# Reading a nanobody interface on a DUF4351 protein

The surface this nanobody covers is formed by the ends of two helices and the loops that leave them. It mixes nonpolar side chains with accessible backbone, and belongs to a DUF4351 domain-containing protein from Candidatus Scybalocola faecigallinarum.

Target sequence: MLLELMLKDERQEGLLAGRREDIFQLLEMCGEIPEDIRSKINAQTDENVLKKWHIAAAKASSVDEFRDHMQ

Starting nanobody: QVQLQESGGGLVQPGGSLRLSCAASGSTFSINRGGWYRQAPGKQREQVATIAGDGSTKYADSVKGRFTISRDNAKNTVYLQMNSLKPEDTAVYYCNALVLDRGGDFVLSWGQGTQVTVSS

The predicted pose of the binder on its target:
């Protein structure tokens, strides 16, 4: 039971880290990522919000446009 | 399905030029953004140049003024023009591109790499 919970926690952290890296990769192709945006992405632990931000990063033409969709 | 194919690498003398191409094929409708990256032996991959959806470009300090990234959506291709090449530019060069596929989805794809060697 405890080992299973620890393995699920590690798997969840790996999924979140991978989602954040996908967002960073897409934004870095648009320009420099402001520190406030980088901090918000790194602090986000809700996978559904990160999924929304991943889609927004793919659709944005610039980092400023992405920021407008982070609400 | 989107596939990226790099070409244009090779052996060149210091001071020479090469033009790398990164062609998107398969279900590609258009290219949104693209990038060129390089990895020298024993080093981590580094971003060399990017072109954003609005056409703005960014370059690593080590290549500014010598390299130019461009995009041709009629050919679904991203280019890297490399001038005034130096031995320290020797690396495997990789492209990536965020493409809009024919199904309306954005897909980020990577090429397999092309070797650039600058040596006298």
């Amino acid at each position: 039971m405890l080992l299973e919970l620890m393995l699920k926690d590690e798997r969840q952290e790996g999924l979140l880290a991978g989602r954040r890296e996908d967002i960073f990769q897409l934004l870095e192709m648009c320009g420099e990522i402001p520190e406030d945006i980088r901090s918000k992405i790194n602090a986000q632990t809700d996978e559904n919000v990160l999924k929304k931000w991943h889609i927004a990063a793919a659709k944005a033409s610039s980092v400023d446009e992405f920021r407008d969709h982070m609400q | 399905q989107v596939q990226l194919q790099e070409s244009g690498g090779g052996l060149v003398q210091p001071g020479g030029s090469l033009r790398l191409s990164c062609a998107a094929s398969g279900s590609t409708f258009s290219i949104n953004r693209g990038g060129w990256y390089r990895q020298a032996p024993g080093k981590q991959r580094e971003q060399v140049a990017t072109i954003a959806g609005d056409g703005s470009t960014k370059y690593a300090d080590s290549v500014k003024g010598r390299f130019t990234i461009s995009r041709d959506n009629a050919k679904n291709t991203v280019y890297l023009q490399m001038n005034s090449l130096k031995p320290e530019d020797t690396a495997v060069y990789y492209c990536n591109a965020l493409v809009l596929d024919r199904g309306g989805d954005f897909v980020l794809s990577w090429g397999q790499g092309t070797q650039v060697t600058v040596s006298s």

All structures and binding outcomes here are computed, and none has been checked by experiment. Numbering runs sequentially along each chain, with no antibody scheme. Every variant is built on and compared with the baseline, the best design so far, and all mutations are in the binder.

## p.Ala52Phe

Binder Ala52, in CDR2, rests against target Cys30. What happens when its methyl group grows into an aromatic side chain?

The mutation is expected to enhance affinity, and it joins the baseline. Phe52 contacts target Met29, Cys30 and Ser61, while binder Gln47 and Lys58 gain hydrogen bonds to the backbone of Met29 and Cys30, respectively. Some neighboring packing is lost, but the flat ring probably fills space that alanine leaves empty.

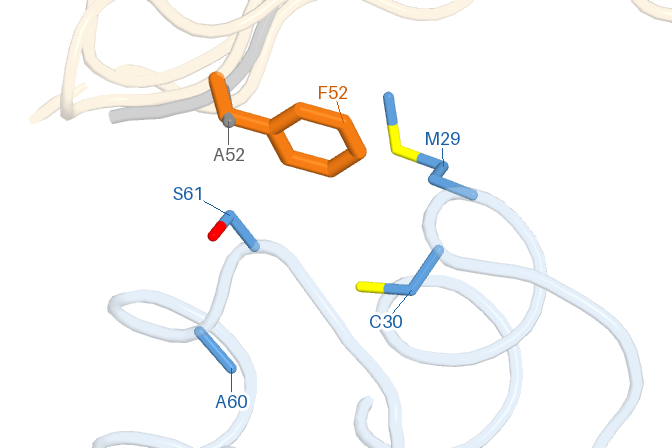
p.Ala52Phe near target Met29, Cys30 and Ser61, with the old binder laid onto the new pose, the old side chain gray, the new one orange and target residues blue. In every panel, a dashed line is a polar contact in that particular model; the text goes by what most predictions agree on, which may be fewer bonds.

## p.Arg33Lys

Binder Arg33, in CDR1, hydrogen-bonds to the backbone of target Leu26, Ala57, Ala58 and Ala60 and lies against Met29. How does another positive residue fare here?

Predicted affinity is far lower. Lys33 keeps Met29 and the bonds to Ala57 and Ala60, but loses those to Leu26 and Ala58. Arginine's broad guanidinium group can donate to several carbonyls at once, and lysine's compact amine probably has more trouble bridging the two helices.

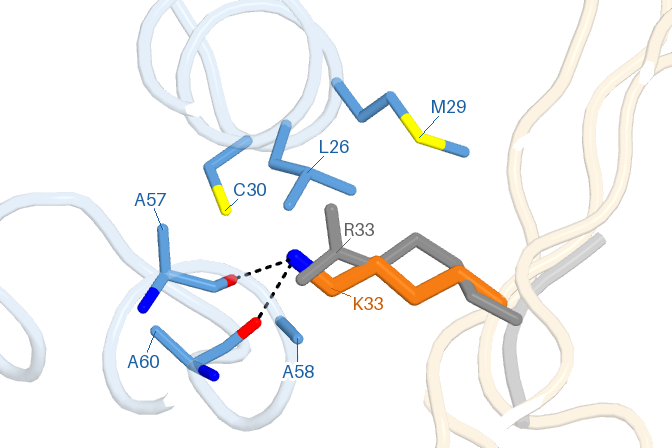
p.Arg33Lys with target Leu26, Met29, Ala57, Ala58 and Ala60.

## p.Thr50His, p.Asp54Pro and p.Leu98Phe

In the binder's CDR2, Thr50 grazes target Met29 and Asp54 grazes Ser61, while Leu98 in CDR3 sits against Leu26 and Ala58. What do rings at all three positions do?

This variant is much less likely to bind, by the model. It has no reliable pose, so contacts cannot explain the result. Crowding or a loop constrained by proline is possible, but no single mutation can be blamed.

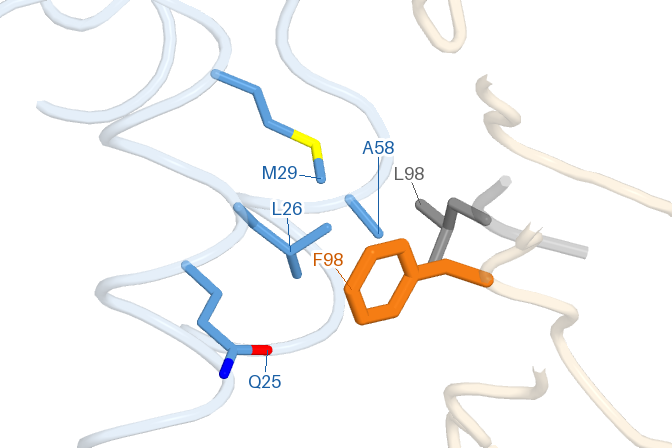
p.Leu98Phe beside target Leu26, Met29 and Ala58.

## p.Arg33Lys, p.Gly34Ala and p.Phe52Ala

Binder Arg33 links the target's helix ends, Gly34 only brushes Met29, and Phe52 covers Met29, Cys30 and Ser61. How does lysine behave alongside two alanines?

The result is a large predicted loss. Lys33 again misses the backbone of Leu26 and Ala58, Ala34 remains marginal, and Ala52 merely skims Ser61. Binder Lys58 also loses its bond to Cys30. The mutations at 33 and 52 probably both contribute, given the earlier single changes.

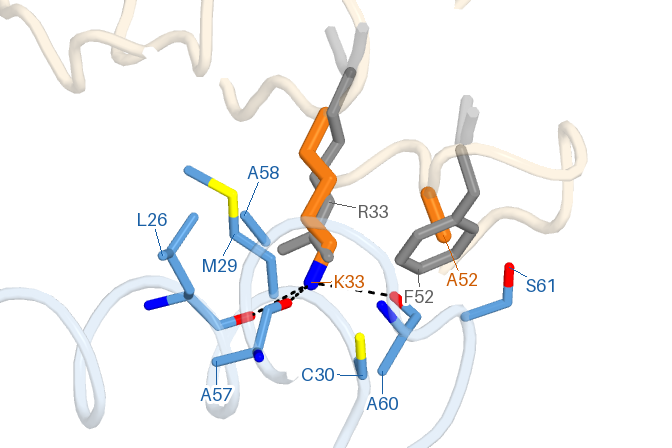
p.Arg33Lys and p.Phe52Ala among target Leu26, Met29, Cys30, Ala58 and Ser61.

## p.Arg33Leu

Besides bonding to backbone, binder Arg33 presses against target Met29. What does a purely nonpolar side chain make of this site?

Leucine is expected to reduce affinity sharply. It still touches Met29, as binder Leu108 now does, but its side chain cannot form hydrogen bonds. Packing alone apparently cannot compensate for leaving the target's carbonyls without their partner.

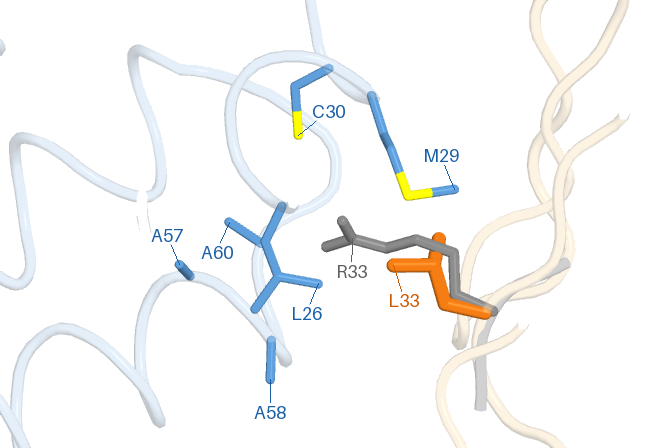
p.Arg33Leu next to target Leu26, Met29, Ala57, Ala58 and Ala60.

## p.Arg33Lys, p.Phe52Leu and p.Asp54Arg

Binder Arg33 holds backbone at both helix ends, Phe52 lies over target Met29, Cys30 and Ser61, and Asp54 hardly reaches Ser61. What follows when these substitutions, including a charge reversal, come together?

By the model, binding becomes much less likely. Arg54 gains a hydrogen bond to Ser61 and a salt bridge to target Glu65, and Leu52 retains the ring's partners. Lys33 bonds to Ala57, Ala58 and Ala60 but not Leu26, and binder Lys58 releases Cys30. New peripheral bonds seem unable to offset changes at the center.

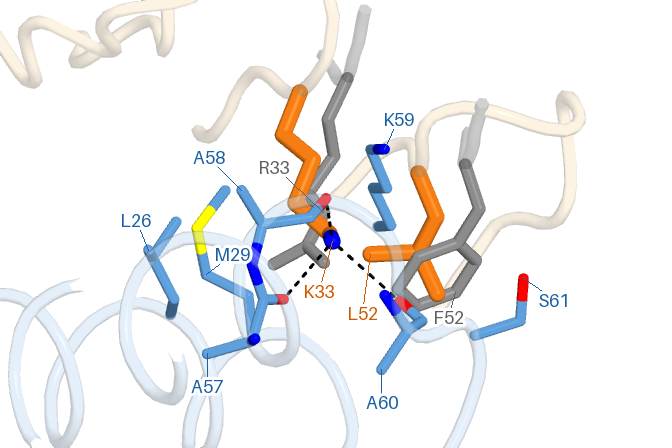
p.Arg33Lys and p.Phe52Leu with target Leu26, Met29, Ala58, Ala60 and Ser61.

## p.Asn32Ser, p.Arg33Lys and p.Leu98Val

Binder Asn32 is in faint contact with target Ala58, Arg33 bonds to the surrounding backbone, and Leu98 meets Leu26 and Ala58. How does lysine fare with smaller neighbors?

Predicted affinity is essentially unchanged, and the baseline stays. Here Lys33 reaches the backbone of Leu26 as well as Ala57 and Ala60, while Ser32 supplies the bond to Ala58. Val98 touches Leu26, Met29 and Ala58, and binder Phe106 adds contact with target Lys59. Serine and lysine appear to share arginine's job, although neither accompanying mutation is isolated.

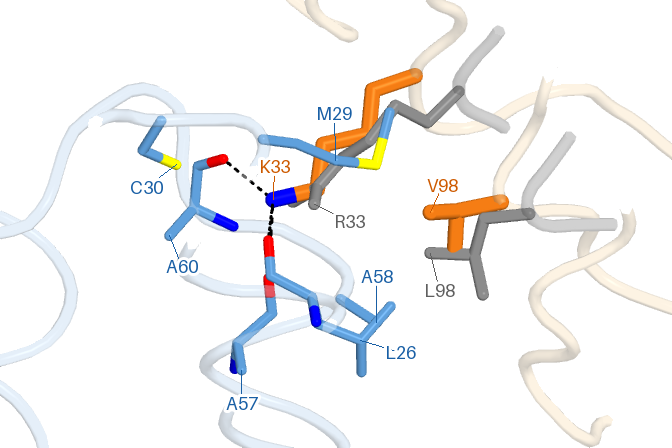
p.Arg33Lys and p.Leu98Val around target Leu26, Met29, Ala57, Ala58 and Ala60.

## p.Thr28Ile, p.Leu98Val and p.Arg102Thr

Binder Thr28 and Arg102 have no lasting contact with the target, whereas Leu98 lies against Leu26 and Ala58. What comes of changing all three?

The combination gives a predicted gain, and all three mutations enter the baseline. Ile28 and Thr102 stay off the interface, and Val98 keeps only Leu26. Binder Asn32 now bonds to the backbone of Ala58 and Phe106 reaches target Lys59, though Phe52 leaves Met29. The shorter valine may let its neighbors settle closer, but the credit belongs to the set.

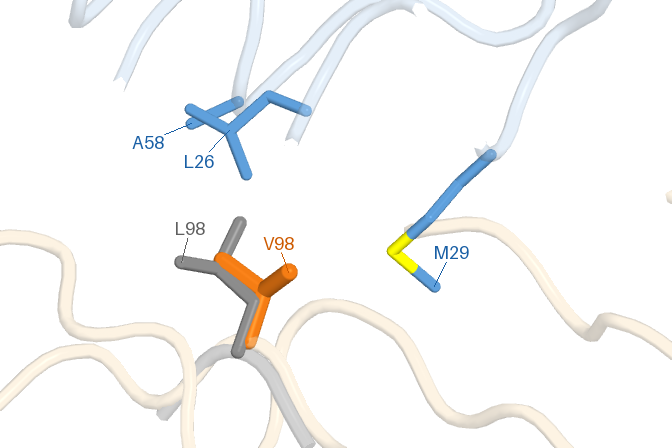
p.Leu98Val beside target Leu26, Met29 and Ala58.

## p.Asn32Ser, p.Arg33Gln and p.Phe52Leu

Binder Asn32 and Arg33 both bond to target backbone, sharing Ala58, and Phe52 now rests on Cys30 and Ser61. What is the effect of serine, glutamine and leucine here?

Together they are expected to reduce affinity greatly, and no dependable pose emerges. Glutamine is shorter than arginine and uncharged, so it may serve the carbonyls poorly, but its effect cannot be separated from the others.

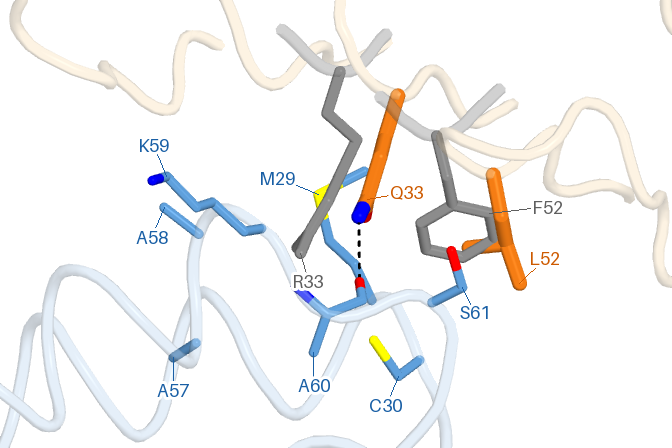
p.Arg33Gln and p.Phe52Leu near target Met29, Cys30, Ala58 and Ser61.

## p.Thr50Asn, p.Asp54Tyr and p.Leu108Thr

Binder Thr50 and Asp54 lightly touch target Met29 and Ser61, respectively, and Leu108 in CDR3 leans on Gln25. How does the interface respond to reworking its margins?

A large predicted loss follows, and the pose shifts. Tyr54 spreads across target Ala56, Lys59, Ala60, Glu65 and His69, while Asn50 and Thr108 make no stable contact. Binder Arg33 loses Leu26 and Met29, and Asn32 loses its bond to Ala58. The new patch seems to come at the expense of the central backbone bonds.

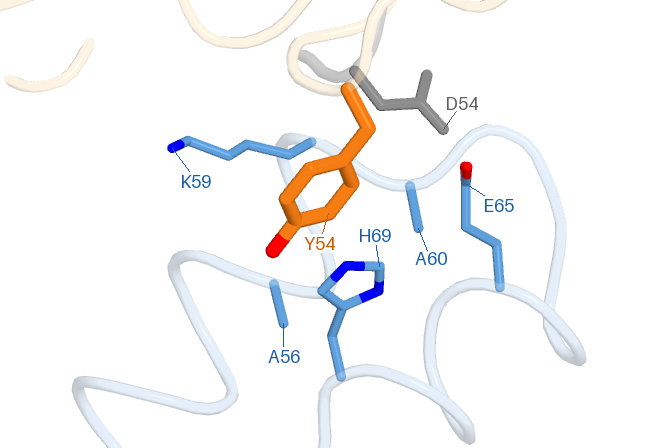
p.Asp54Tyr with target Ala56, Lys59, Ala60, Glu65 and His69, the old binder laid onto the new pose.

## p.Leu108Tyr

Binder Leu108 contacts target Gln25 at the edge of the site. What does tyrosine do there?

Predicted affinity is lower. Tyr108 touches Gln25, Leu26 and Met29, and binder Phe52 regains Met29, so the contacts do not explain the decline. Touching more residues need not mean a better fit.

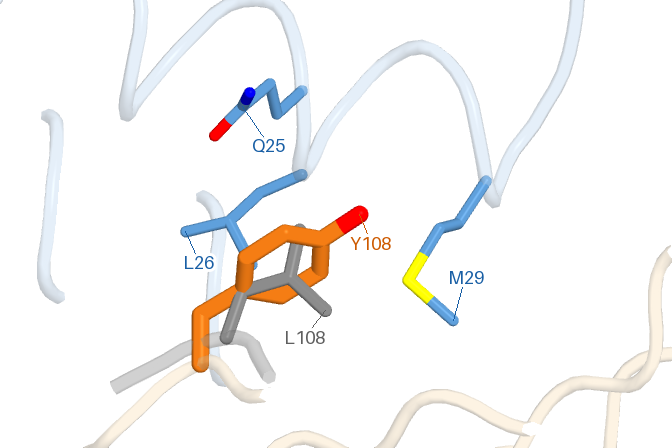
p.Leu108Tyr against target Gln25, Leu26 and Met29.

## p.Phe52Leu

Binder Phe52 sits on target Cys30 and Ser61. How does leucine compare when it is the only change?

The model makes this variant far less likely to bind. Leu52 keeps Ser61 but not Cys30, and binder Gln47 and Asn96 both lose their hold on Met29, though Arg33 adds packing on Ala58. The ring's shape probably supports the surrounding interface in a way that hydrophobicity alone does not.

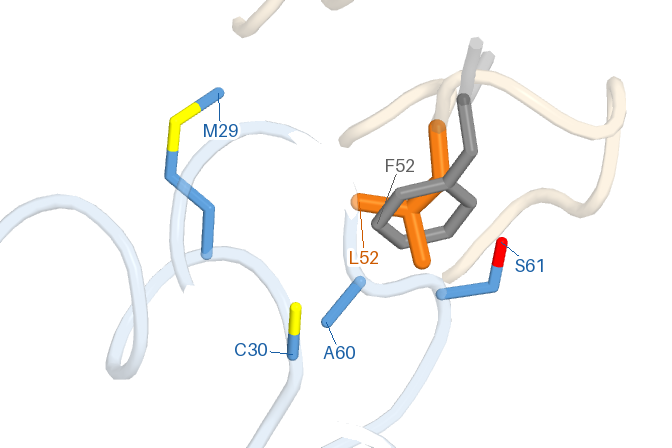
p.Phe52Leu near target Met29, Cys30 and Ser61.

## p.Phe52Ile

What if binder Phe52, on target Cys30 and Ser61, gives way to a side chain that branches close to the backbone?

Isoleucine brings a steep predicted loss, with no trustworthy pose to inspect. It plausibly lacks the reach and flat face of the ring.

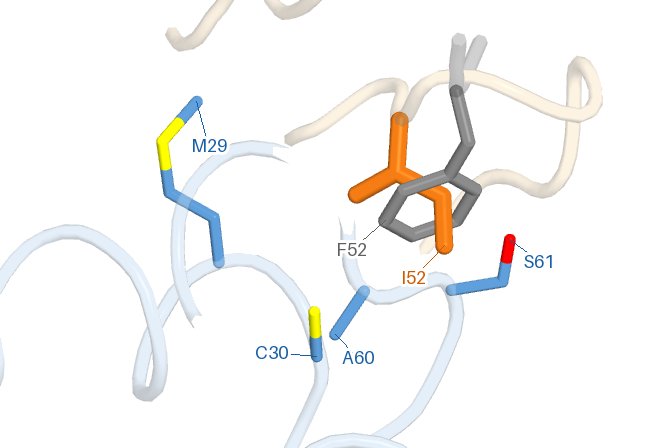
p.Phe52Ile near target Met29, Cys30 and Ser61.

## p.Asn96Trp

Binder Asn96, at the base of CDR3, nestles against target Met29. What happens with tryptophan in its place?

The mutation is expected to reduce affinity severely, and the complex cannot be placed with confidence. Met29 already has close binder neighbors, so the bulky indole may have no room.

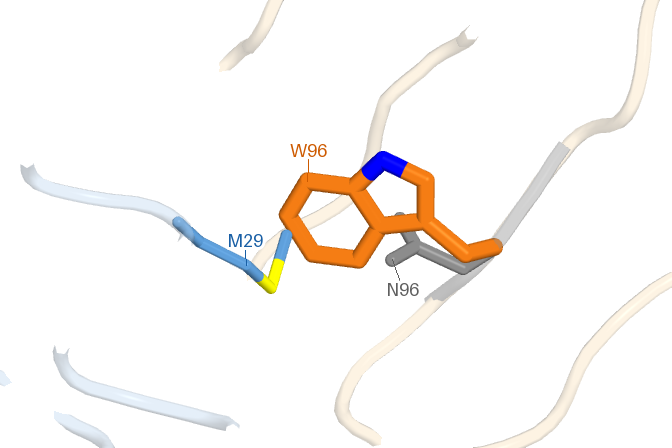
p.Asn96Trp beside target Met29, with the variant laid onto the earlier design's pose.

## p.Asn32Gly, p.Thr50Ser and p.Ser56Ile

Binder Asn32 bonds to the backbone of target Ala58, while Thr50 and Ser56 just brush Met29 and Ser61. How do two smaller residues and a larger one work together?

Predicted affinity is much lower, and the pose is uncertain. Glycine removes the Asn32 side chain and may loosen CDR1, but the CDR2 mutations could equally be responsible.

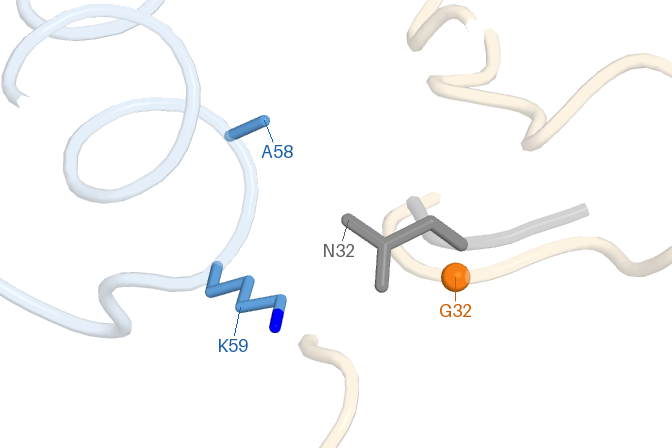
p.Asn32Gly next to target Ala58 and Lys59.

## p.Phe52Glu

Binder Phe52 offers target Cys30 and Ser61 a nonpolar face. What does a negative charge do instead?

Binding is far less likely, by the model, which finds no convincing arrangement. Glutamate gives up the ring, and its carboxylate is probably costly to bury near backbone carbonyls.

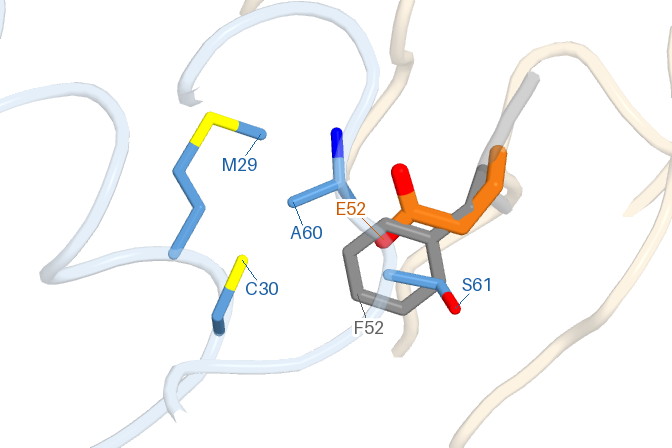
p.Phe52Glu near target Met29, Cys30 and Ser61, with the variant laid onto the earlier design's pose.

## p.Thr50Met, p.Phe52Tyr and p.Val98Ile

Binder Thr50 skims target Met29, Phe52 covers Cys30 and Ser61, and Val98 touches Leu26. What results from enlarging each?

The outcome is a large predicted loss, without a reliable pose. The added bulk may overfill the interface, but this variant cannot show how tyrosine would behave alone.

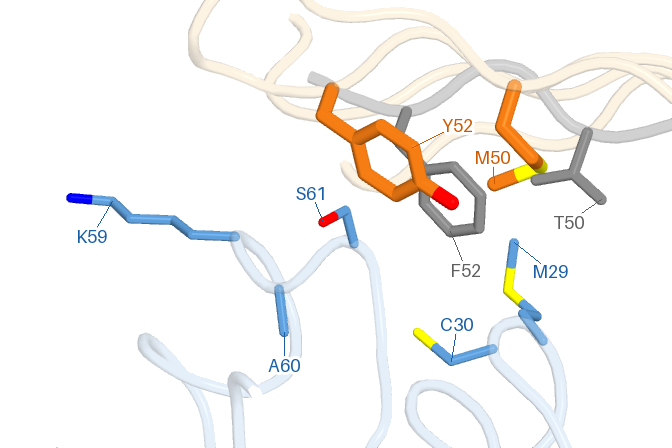
p.Phe52Tyr and p.Thr50Met around target Met29, Cys30 and Ser61.

## The design with p.Thr28Ile, p.Ala52Phe, p.Leu98Val and p.Arg102Thr

These four mutations make the best design overall. Its modelled interface is confident, and its predicted affinity is far higher than that of the starting nanobody.

Final sequence: QVQLQESGGGLVQPGGSLRLSCAASGSIFSINRGGWYRQAPGKQREQVATIFGDGSTKYADSVKGRFTISRDNAKNTVYLQMNSLKPEDTAVYYCNAVVLDTGGDFVLSWGQGTQVTVSS

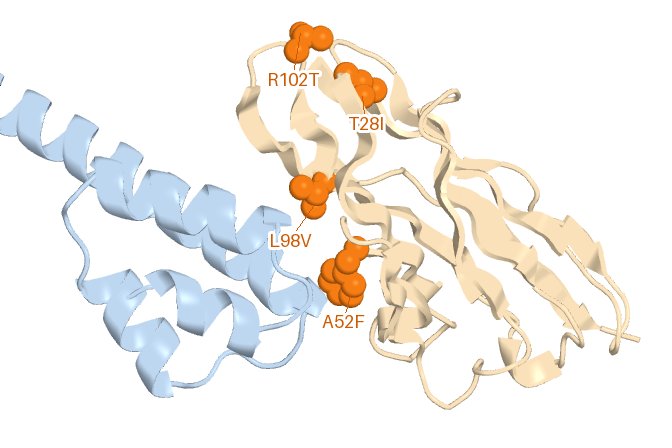
The whole final complex, with the target pale blue, the binder pale orange and side chains that differ from the start as orange spheres.

## What this target wants from a binder

The predictions favor hydrogen-bond donors that join the backbone of target Leu26 to that of Ala57, Ala58 and Ala60. Binder Arg33 does this, helped by Asn32. Lysine matches arginine only in the company of Ser32 and Val98, where the Leu26 bond survives.

They also favor phenylalanine at binder position 52, over target Cys30 and Ser61, where alanine, leucine, isoleucine and glutamate all do worse. Nearby, binder Gln47 and Lys58 bond to the backbone of Met29 and Cys30.

Elsewhere the preferred design packs compact side chains against the target: Asn96 on Met29, Val98 on Leu26 and Leu108 on Gln25. The ring of binder Phe106, never varied, covers target Ile55, Ala58 and Lys59. The predictions argue against large aromatics at binder positions 96 and 108, a nonpolar residue at 33, and peripheral contacts gained while the central backbone bonds are lost.